Engineer: The target is a polyketide cyclase from Devosia: MLEPHAIETYIDKPVTEVYRFLASPWNYPRWAAINAATFRQIGPLEWAGDTEFGPRIVRFSPPNGEGILDHAVYKAGEEPVMMPLRVTVDGNRTLVTFVFYRRPGMDDEQLASALEWIRTDFTALKSLLEV

The starting minibinder is: MTKQEVVDEYAEKFARAHNSYEEEIAGAGEDVKAKVFEILFKARVKMKREIKKIKDSDVEKAKKLAEKIFKEAKEEIREVIEKAKQ

Modelled complex:
Amino acid sequence: MLEPHAIETYIDKPVTEVYRFLASPWNYPRWAAINAATFRQIGPLEWAGDTEFGPRIVRFSPPNGEGILDHAVYKAGEEPVMMPLRVTVDGNRTLVTFVFYRRPGMDDEQLASALEWIRTDFTALKSLLEV
Amino acid sequence: MTKQEVVDEYAEKFARAHNSYEEEIAGAGEDVKAKVFEILFKARVKMKREIKKIKDSDVEKAKKLAEKIFKEAKEEIREVIEKAKQ
Repeated sequence: MLEPHAIETYIDKPVTEVYRFLASPWNYPRWAAINAATFRQIGPLEWAGDTEFGPRIVRFSPPNGEGILDHAVYKAGEEPVMMPLRVTVDGNRTLVTFVFYRRPGMDDEQLASALEWIRTDFTALKSLLEV
Repeated sequence: MTKQEVVDEYAEKFARAHNSYEEEIAGAGEDVKAKVFEILFKARVKMKREIKKIKDSDVEKAKKLAEKIFKEAKEEIREVIEKAKQ
């Protein structure tokens, strides 16, 4: 089992609004660190785009009523590892929960950097939705 | 204000700018959109890398650098948009 690292944020909006925003791959570059100019669909659930570390594929979850937004970010030819992203009701607001799995060979500095990026992405996401 | 608060402030500013440009240039050609969003993406990456090099206690330097990078990106994007109107 890969080592899990949970990150959460609360968004002061209804869960249906948060889910709708996150469920559309078109919105991904607005908050995540991927180049919107290169981000395009290449399969039913797969989108490709450039990151600061080169090209990546993002596989999204299919639409559902369960708040499931799991996705994988991976190089072409690699086996995708779906990382849980969930939205749940918390009163009048939404709890967003993400689990990042440490990859084999990822040292502590690489892990800390990845978690810092994810936290920054969630700060952007919260700001976009709560305006 | 802390260095982390500067980082958070500009993560928000970049996200809002992205959304605003998407609306402003919705009718523009794909080459204009590509240029605009590439500039914005590169500025976001540059800011992350450069602010990391600044001591946590040197908040004013981090703020000045963040402001400069963001302003220059917006100016460059404005030039692209205005040129496309000609």

Analyst: All structures and binding effects here come from computation, not measurement.

Engineer: Is the binder improved by changing its arginine 44 to alanine?

Analyst: It appears not; predicted binding is far worse. On the binder's second helix, Arg44 forms a salt bridge with target Asp121 and a hydrogen bond to the backbone of target Ala32. Alanine's methyl group can do neither, which may explain why no reliable bound arrangement emerges.

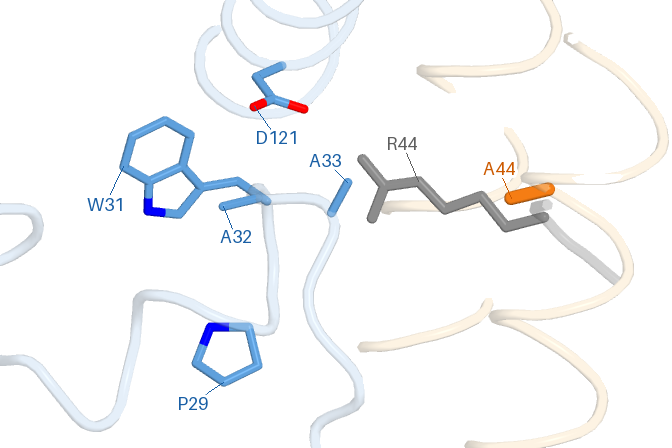
Arginine 44 to alanine, with the old side chain gray, the new one orange, and target residues including Ala32 and Asp121 blue. Dashes in these pictures mark polar contacts in a single prediction; a bond that most other predictions lack is treated as absent in the text.

Engineer: Does lysine 52 to asparagine leave binding better or worse than the baseline, our best design so far?

Analyst: Neither; predicted binding is about equal, so the baseline stays. Binder Lys52, on the second helix, only grazes target Ser113, and asparagine finds no lasting partner. Elsewhere, binder Glu22 gains a salt bridge to target Arg30, without evident benefit.

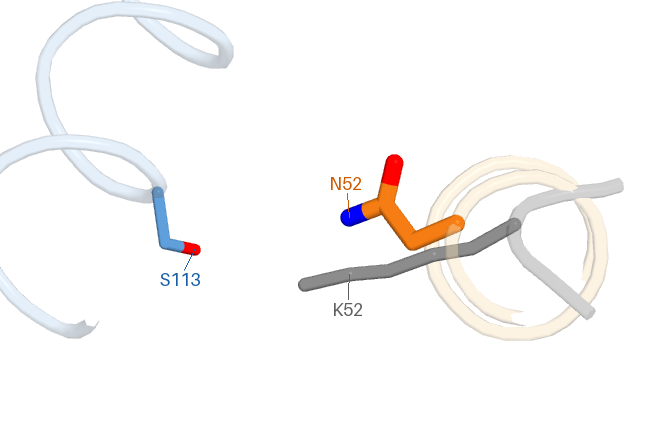
Lysine 52 to asparagine, with target Ser113.

Engineer: How does valine 45 to tyrosine alter recognition of the target?

Analyst: Predicted recognition worsens greatly. Binder Val45 rests against target Glu52, whereas the tyrosine variant has no dependable placement. The large ring probably needs more room than this spot offers.

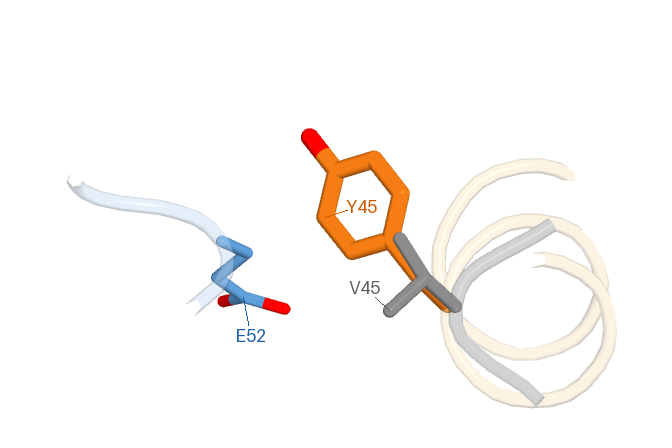
Valine 45 to tyrosine, with target Glu52.

Engineer: Would lysine 52 to glutamine make a stronger or weaker binder?

Analyst: Neither; it is predicted to be comparable and is not kept. Glutamine turns the faint touch on target Ser113 into hydrogen bonds with Ser113 and Glu116. Perhaps these merely replace bonds to water.

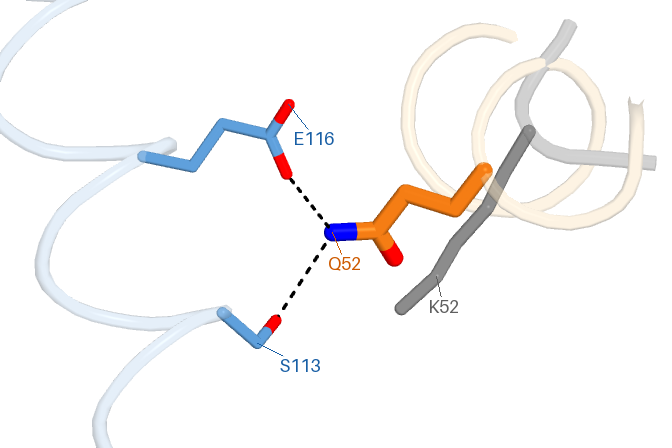
Lysine 52 to glutamine, with target Ser113 and Glu116.

Engineer: Do asparagine 19 to tryptophan, alanine 34 to leucine and arginine 49 to tyrosine together tend to improve or spoil binding?

Analyst: They are predicted to spoil it badly. In the baseline, binder Asn19 hydrogen-bonds to target Arg30, binder Ala34 brushes target Ala37, and binder Arg49 forms a salt bridge with target Glu52. The variant yields no convincing complex. Added bulk or the lost charge could be responsible, but no single replacement can be blamed.

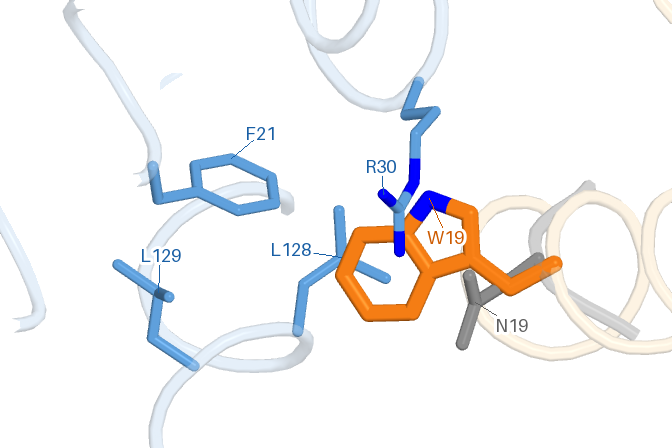
Asparagine 19 to tryptophan, overlaid on the earlier design's pose, with target Arg30 and Leu128.

Engineer: Assess whether phenylalanine 41 to leucine damages binding.

Analyst: It does; predicted binding suffers severely. From the second helix, binder Phe41 lies against target loop residues Ala33, Ile34, Asn35 and Thr51. With leucine, the binder's placement becomes uncertain, suggesting that this patch needs the broad, flat ring as well as hydrophobicity.

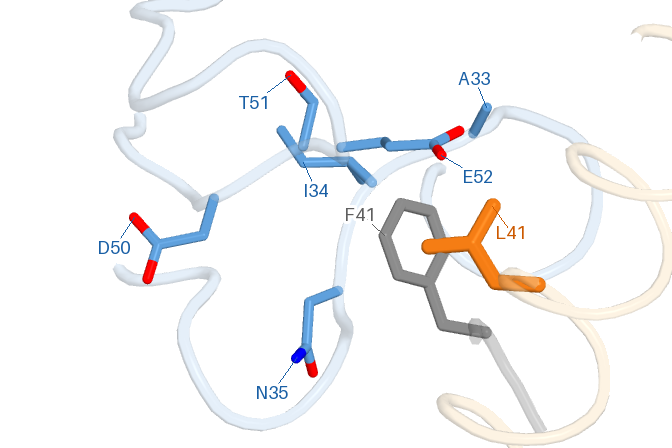
Phenylalanine 41 to leucine, with target Ala33, Ile34, Asn35 and Thr51.

Engineer: Is the binder improved by combining phenylalanine 37 to tryptophan, arginine 44 to tryptophan, valine 45 to leucine and lysine 52 to aspartate?

Analyst: It appears not; computed binding falls sharply, with no trustworthy pose. Binder Phe37 had covered target Ala36, binder Val45 met target Glu52, and binder Lys52 hardly engaged. Losing the bridge from binder Arg44 to target Asp121 could suffice, though this round cannot separate the effects.

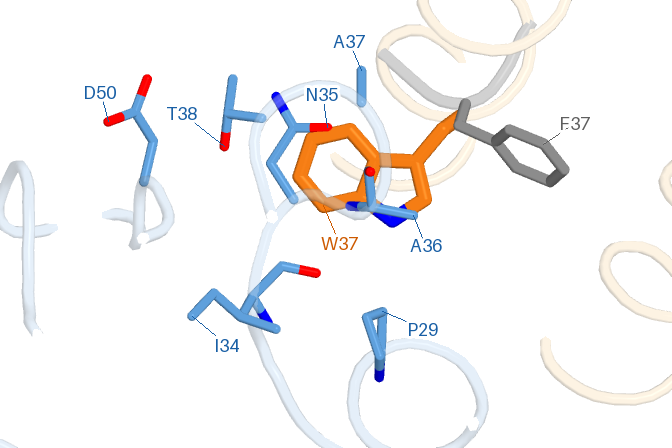
Phenylalanine 37 to tryptophan, overlaid on the earlier design's pose, with target Asn35, Ala36 and Ala37.

Engineer: Tell me whether aspartate 8 to asparagine leaves binding better or worse.

Analyst: Better, by prediction, and this becomes the baseline. Both side chains sit on the binder's first helix against target Thr123, so the contacts do not explain the gain. Shedding a negative charge while keeping a similar shape may make the residue easier to bury.

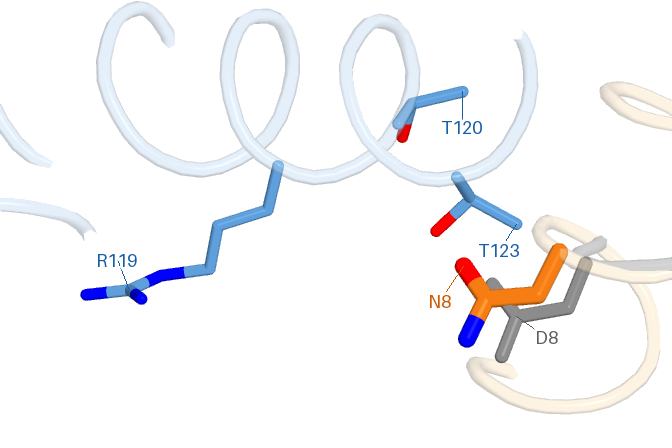
Aspartate 8 to asparagine, with target Arg119, Thr120 and Thr123.

Engineer: How is recognition altered by glutamate 12 to lysine, alanine 15 to glycine, phenylalanine 41 to aspartate and arginine 44 to alanine together?

Analyst: Modelled recognition becomes much worse, with no clear docking position. Binder Glu12 had leaned on target Thr123 and Ser127, and binder Ala15 on target Ala124 and Leu128. Glycine can loosen a helix, but the likelier causes are the losses of binder Phe41 and Arg44, each already costly to replace alone.

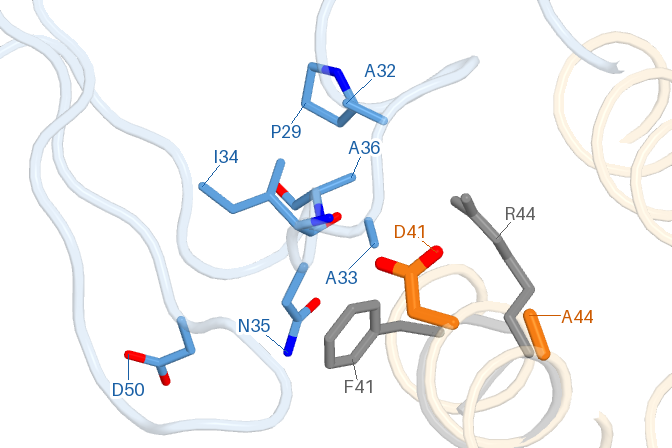
Phenylalanine 41 to aspartate and arginine 44 to alanine, overlaid on the earlier design's pose, with target Ala32, Ala33, Ile34 and Asn35.

Engineer: With phenylalanine 37 to tyrosine, would you call the binder stronger or weaker?

Analyst: Neither; expected binding is comparable, and the baseline stands. Tyrosine keeps the ring against target Ala36 and also reaches target Ala37, while binder Gln4 gains a hydrogen bond to target Thr120. Extra contacts need not bring an advantage.

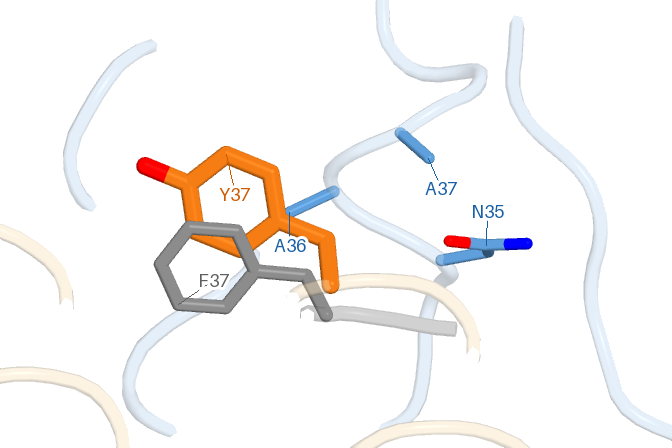
Phenylalanine 37 to tyrosine, with target Asn35, Ala36 and Ala37.

Engineer: Does glutamate 12 to alanine tend to improve or spoil binding?

Analyst: It improves predicted binding and is carried forward. Binder Glu12 pressed against target Thr123 and Ser127, whereas alanine only skims them and Ala124. Binder Gln4 and Asn8 gain hydrogen bonds to target Thr120, and Gln4 also meets target Glu116. Meanwhile, binder Ala15 leaves target Leu128, and binder Arg44 loses its bond to target Ala32. A small, neutral residue may let the first helix settle more favorably.

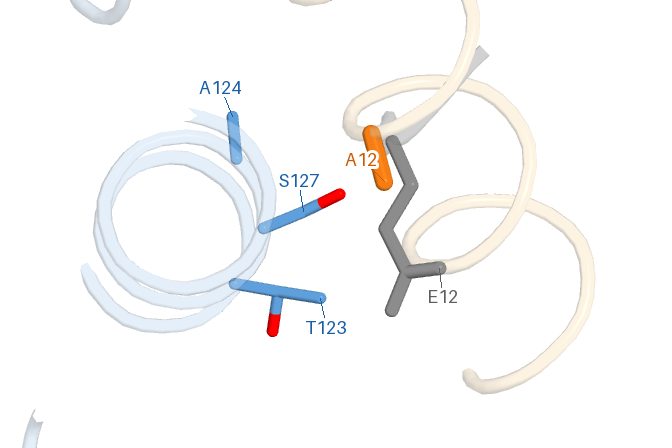
Glutamate 12 to alanine, with target Thr123, Ala124 and Ser127.

Engineer: Assess whether arginine 44 to methionine damages binding.

Analyst: It does; computed binding suffers heavily, and no credible complex forms. Methionine offers a long side chain but cannot reproduce the salt bridge to target Asp121, so arginine's charged tip seems to be what matters.

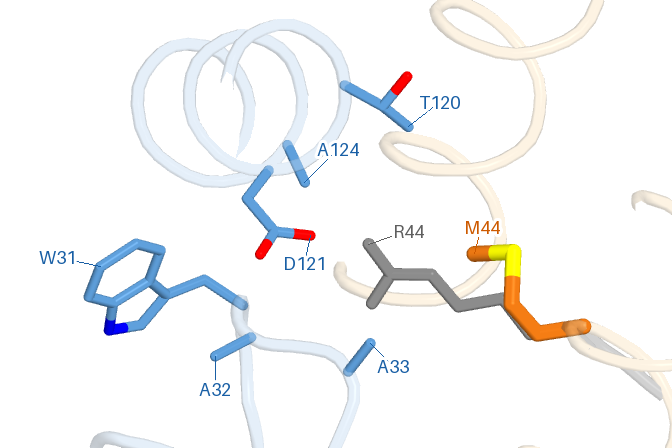
Arginine 44 to methionine, overlaid on the earlier design's pose, with target Trp31, Ala32 and Asp121.

Engineer: Is the binder improved by valine 7 to isoleucine, phenylalanine 37 to tyrosine and lysine 48 to glutamine together?

Analyst: It appears so in the predictions, and all three enter the baseline. Binder Ile7, like valine, just brushes target Thr120. Binder Tyr37 extends from target Ala36 to Ala37, and binder Gln48 keeps lysine's contact with target Trp117 while adding Thr120. Among other shifts, binder Glu22 pairs with target Arg30 and binder Val45 reaches target Trp117, though binder Ala15 leaves target Ala124. The tyrosine alone made no clear difference earlier, and the credit here cannot be assigned.

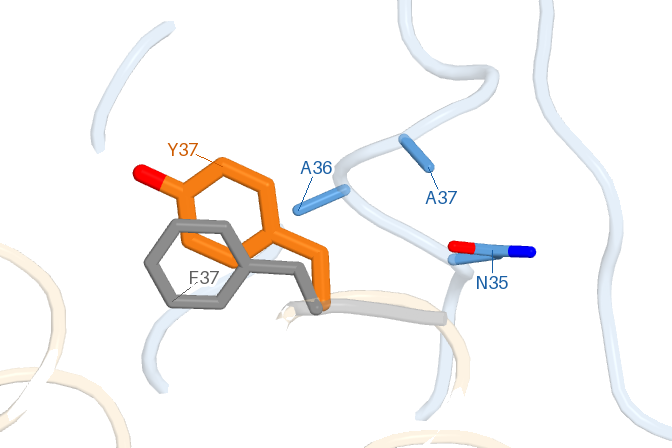
Phenylalanine 37 to tyrosine, with target Asn35, Ala36 and Ala37.

Engineer: Does asparagine 19 to serine leave binding better or worse?

Analyst: Neither; modelled binding looks about equal, so asparagine stays. Binder Asn19, on the first helix, hydrogen-bonds to target Arg30 and rests on target Leu128. Serine scarcely reaches either, suggesting that those contacts are dispensable.

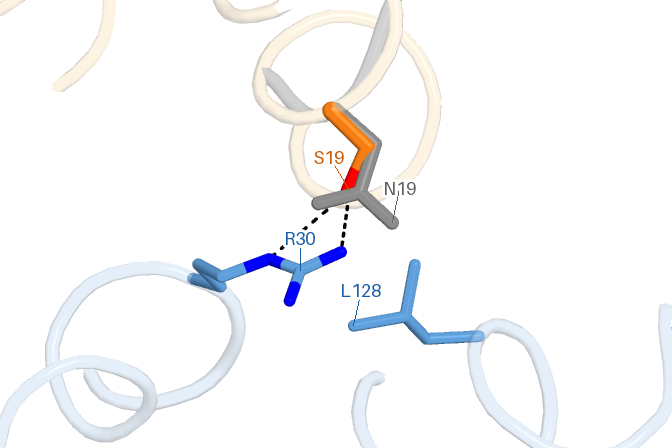
Asparagine 19 to serine, with target Arg30 and Leu128.

Engineer: How do arginine 16 to isoleucine, phenylalanine 41 to asparagine and lysine 52 to arginine jointly alter recognition?

Analyst: Predicted recognition worsens greatly. Binder Ile16 still touches target Val131 but loses the hydrogen bond to target Ser127. Of the ring's former target partners, binder Asn41 retains only Asn35. Binder Arg52 keeps the baseline's salt bridge to target Glu116 and adds contact with target Trp117. The missing ring is the leading suspect, although this round does not isolate it.

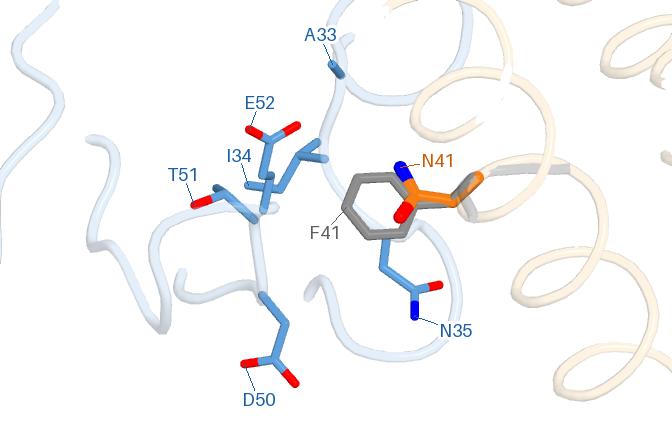
Phenylalanine 41 to asparagine, with target Ala33, Ile34, Asn35 and Thr51.

Engineer: Would asparagine 19 to alanine, alanine 34 to leucine, glutamate 38 to aspartate and isoleucine 51 to valine give a stronger or weaker binder?

Analyst: Stronger, as predicted binding goes, and the set joins the baseline. Binder Ala19 gives up the bond to target Arg30 and only grazes target Leu128. On the second helix, faint contacts firm up: binder Leu34 nestles against target Ala37, and binder Asp38 hydrogen-bonds to target Asn35. Binder position 51 has no persistent target contact either way. A closer fit to the loop may help, but the replacements share the credit.

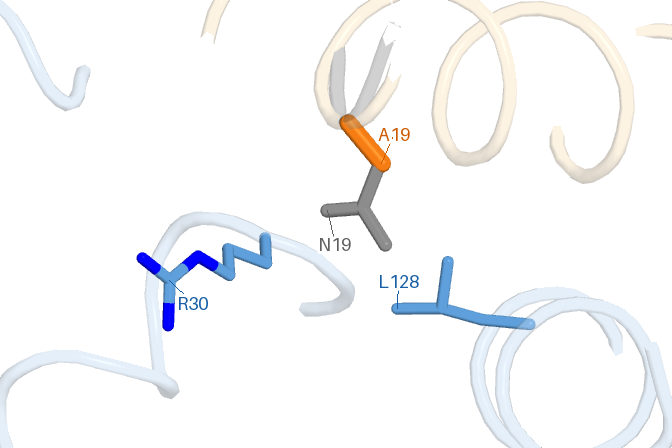
Asparagine 19 to alanine, with target Arg30 and Leu128.

Engineer: Do asparagine 8 to serine, alanine 11 to aspartate, tyrosine 37 to leucine and phenylalanine 41 to glycine together improve or spoil binding?

Analyst: They are expected to spoil it severely, leaving the pose unresolved. Binder Asn8 had engaged target Thr120 and Thr123, and binder Ala11 lay lightly against target Thr120 and Ala124, where a charge may be unwelcome. Both rings covering the target loop from Ala33 to Ala37 also vanish. Any of these could contribute.

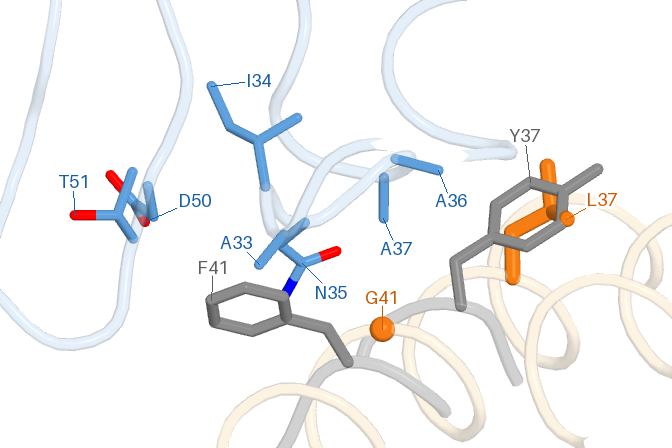
Phenylalanine 41 to glycine and tyrosine 37 to leucine, with target Ala33 through Ala37 and Thr51.

Engineer: Assess whether phenylalanine 41 to leucine damages binding in the present baseline.

Analyst: It does; predicted binding suffers greatly. This time leucine touches the same target residues as the ring, so its partners alone do not explain the drop. However, binder Asp38 loses its bond to target Asn35 and nears the like-charged target Glu52, while binder Arg49 loses its bond to that glutamate's backbone. The ring may hold its neighbors in register.

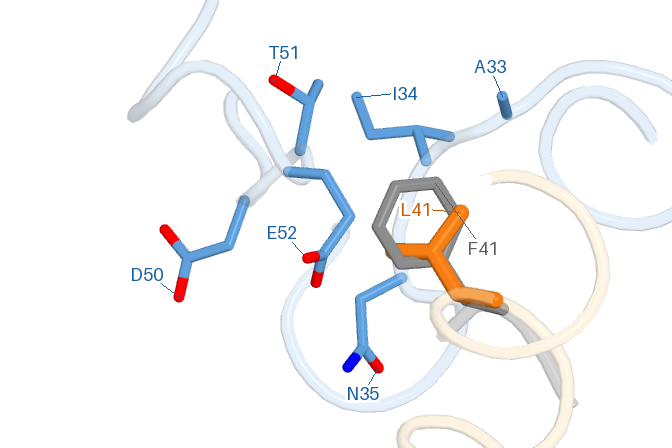
Phenylalanine 41 to leucine, with target Ala33, Ile34, Asn35, Thr51 and Glu52.

Engineer: Which design is best overall?

Analyst: The one whose replacements give it Ile7, Asn8, Ala12, Ala19, Leu34, Tyr37, Asp38, Gln48 and Val51. It is predicted to bind far better than the start, with a confidently modelled interface: MTKQEVINEYAAKFARAHASYEEEIAGAGEDVKLKVYDILFKARVKMQREVKKIKDSDVEKAKKLAEKIFKEAKEEIREVIEKAKQ

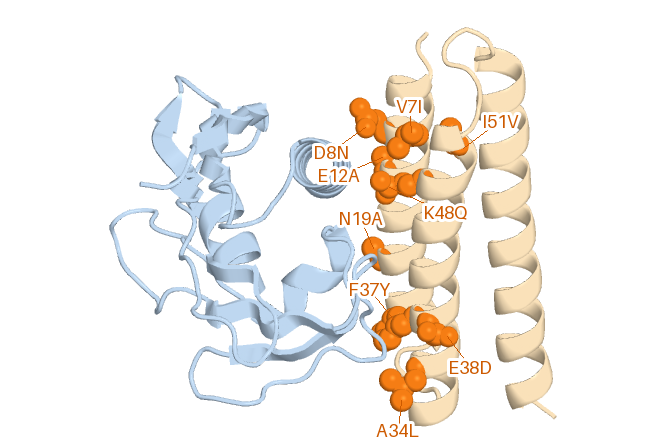
The whole final complex, with the target pale blue, the binder pale orange and side chains that differ from the start as orange spheres.

Engineer: What does this target want from a binder?

Analyst: Above all, the predictions favor binder Phe41 against target Ala33, Ile34, Asn35 and Thr51, and the positive binder Arg44 paired with target Asp121. Around these, the favored binder lays Leu34 and Tyr37 over target Ala37, bonds Asp38 to target Asn35, and sets Val45 and Gln48 against target Trp117, although the replacements among these helped only in groups.

On the binder's first helix, the predictions prefer neutral Asn8 and small Ala12 to acidic residues, with hydrogen bonds from Gln4 and Asn8 to target Thr120 and from binder Arg16 to target Ser127. Binder position 19 tolerates small side chains, and position 52 accepts neutral amides. The changes to avoid are removing the ring at 41, taking the charge from 44 and placing something as bulky as tyrosine at 45.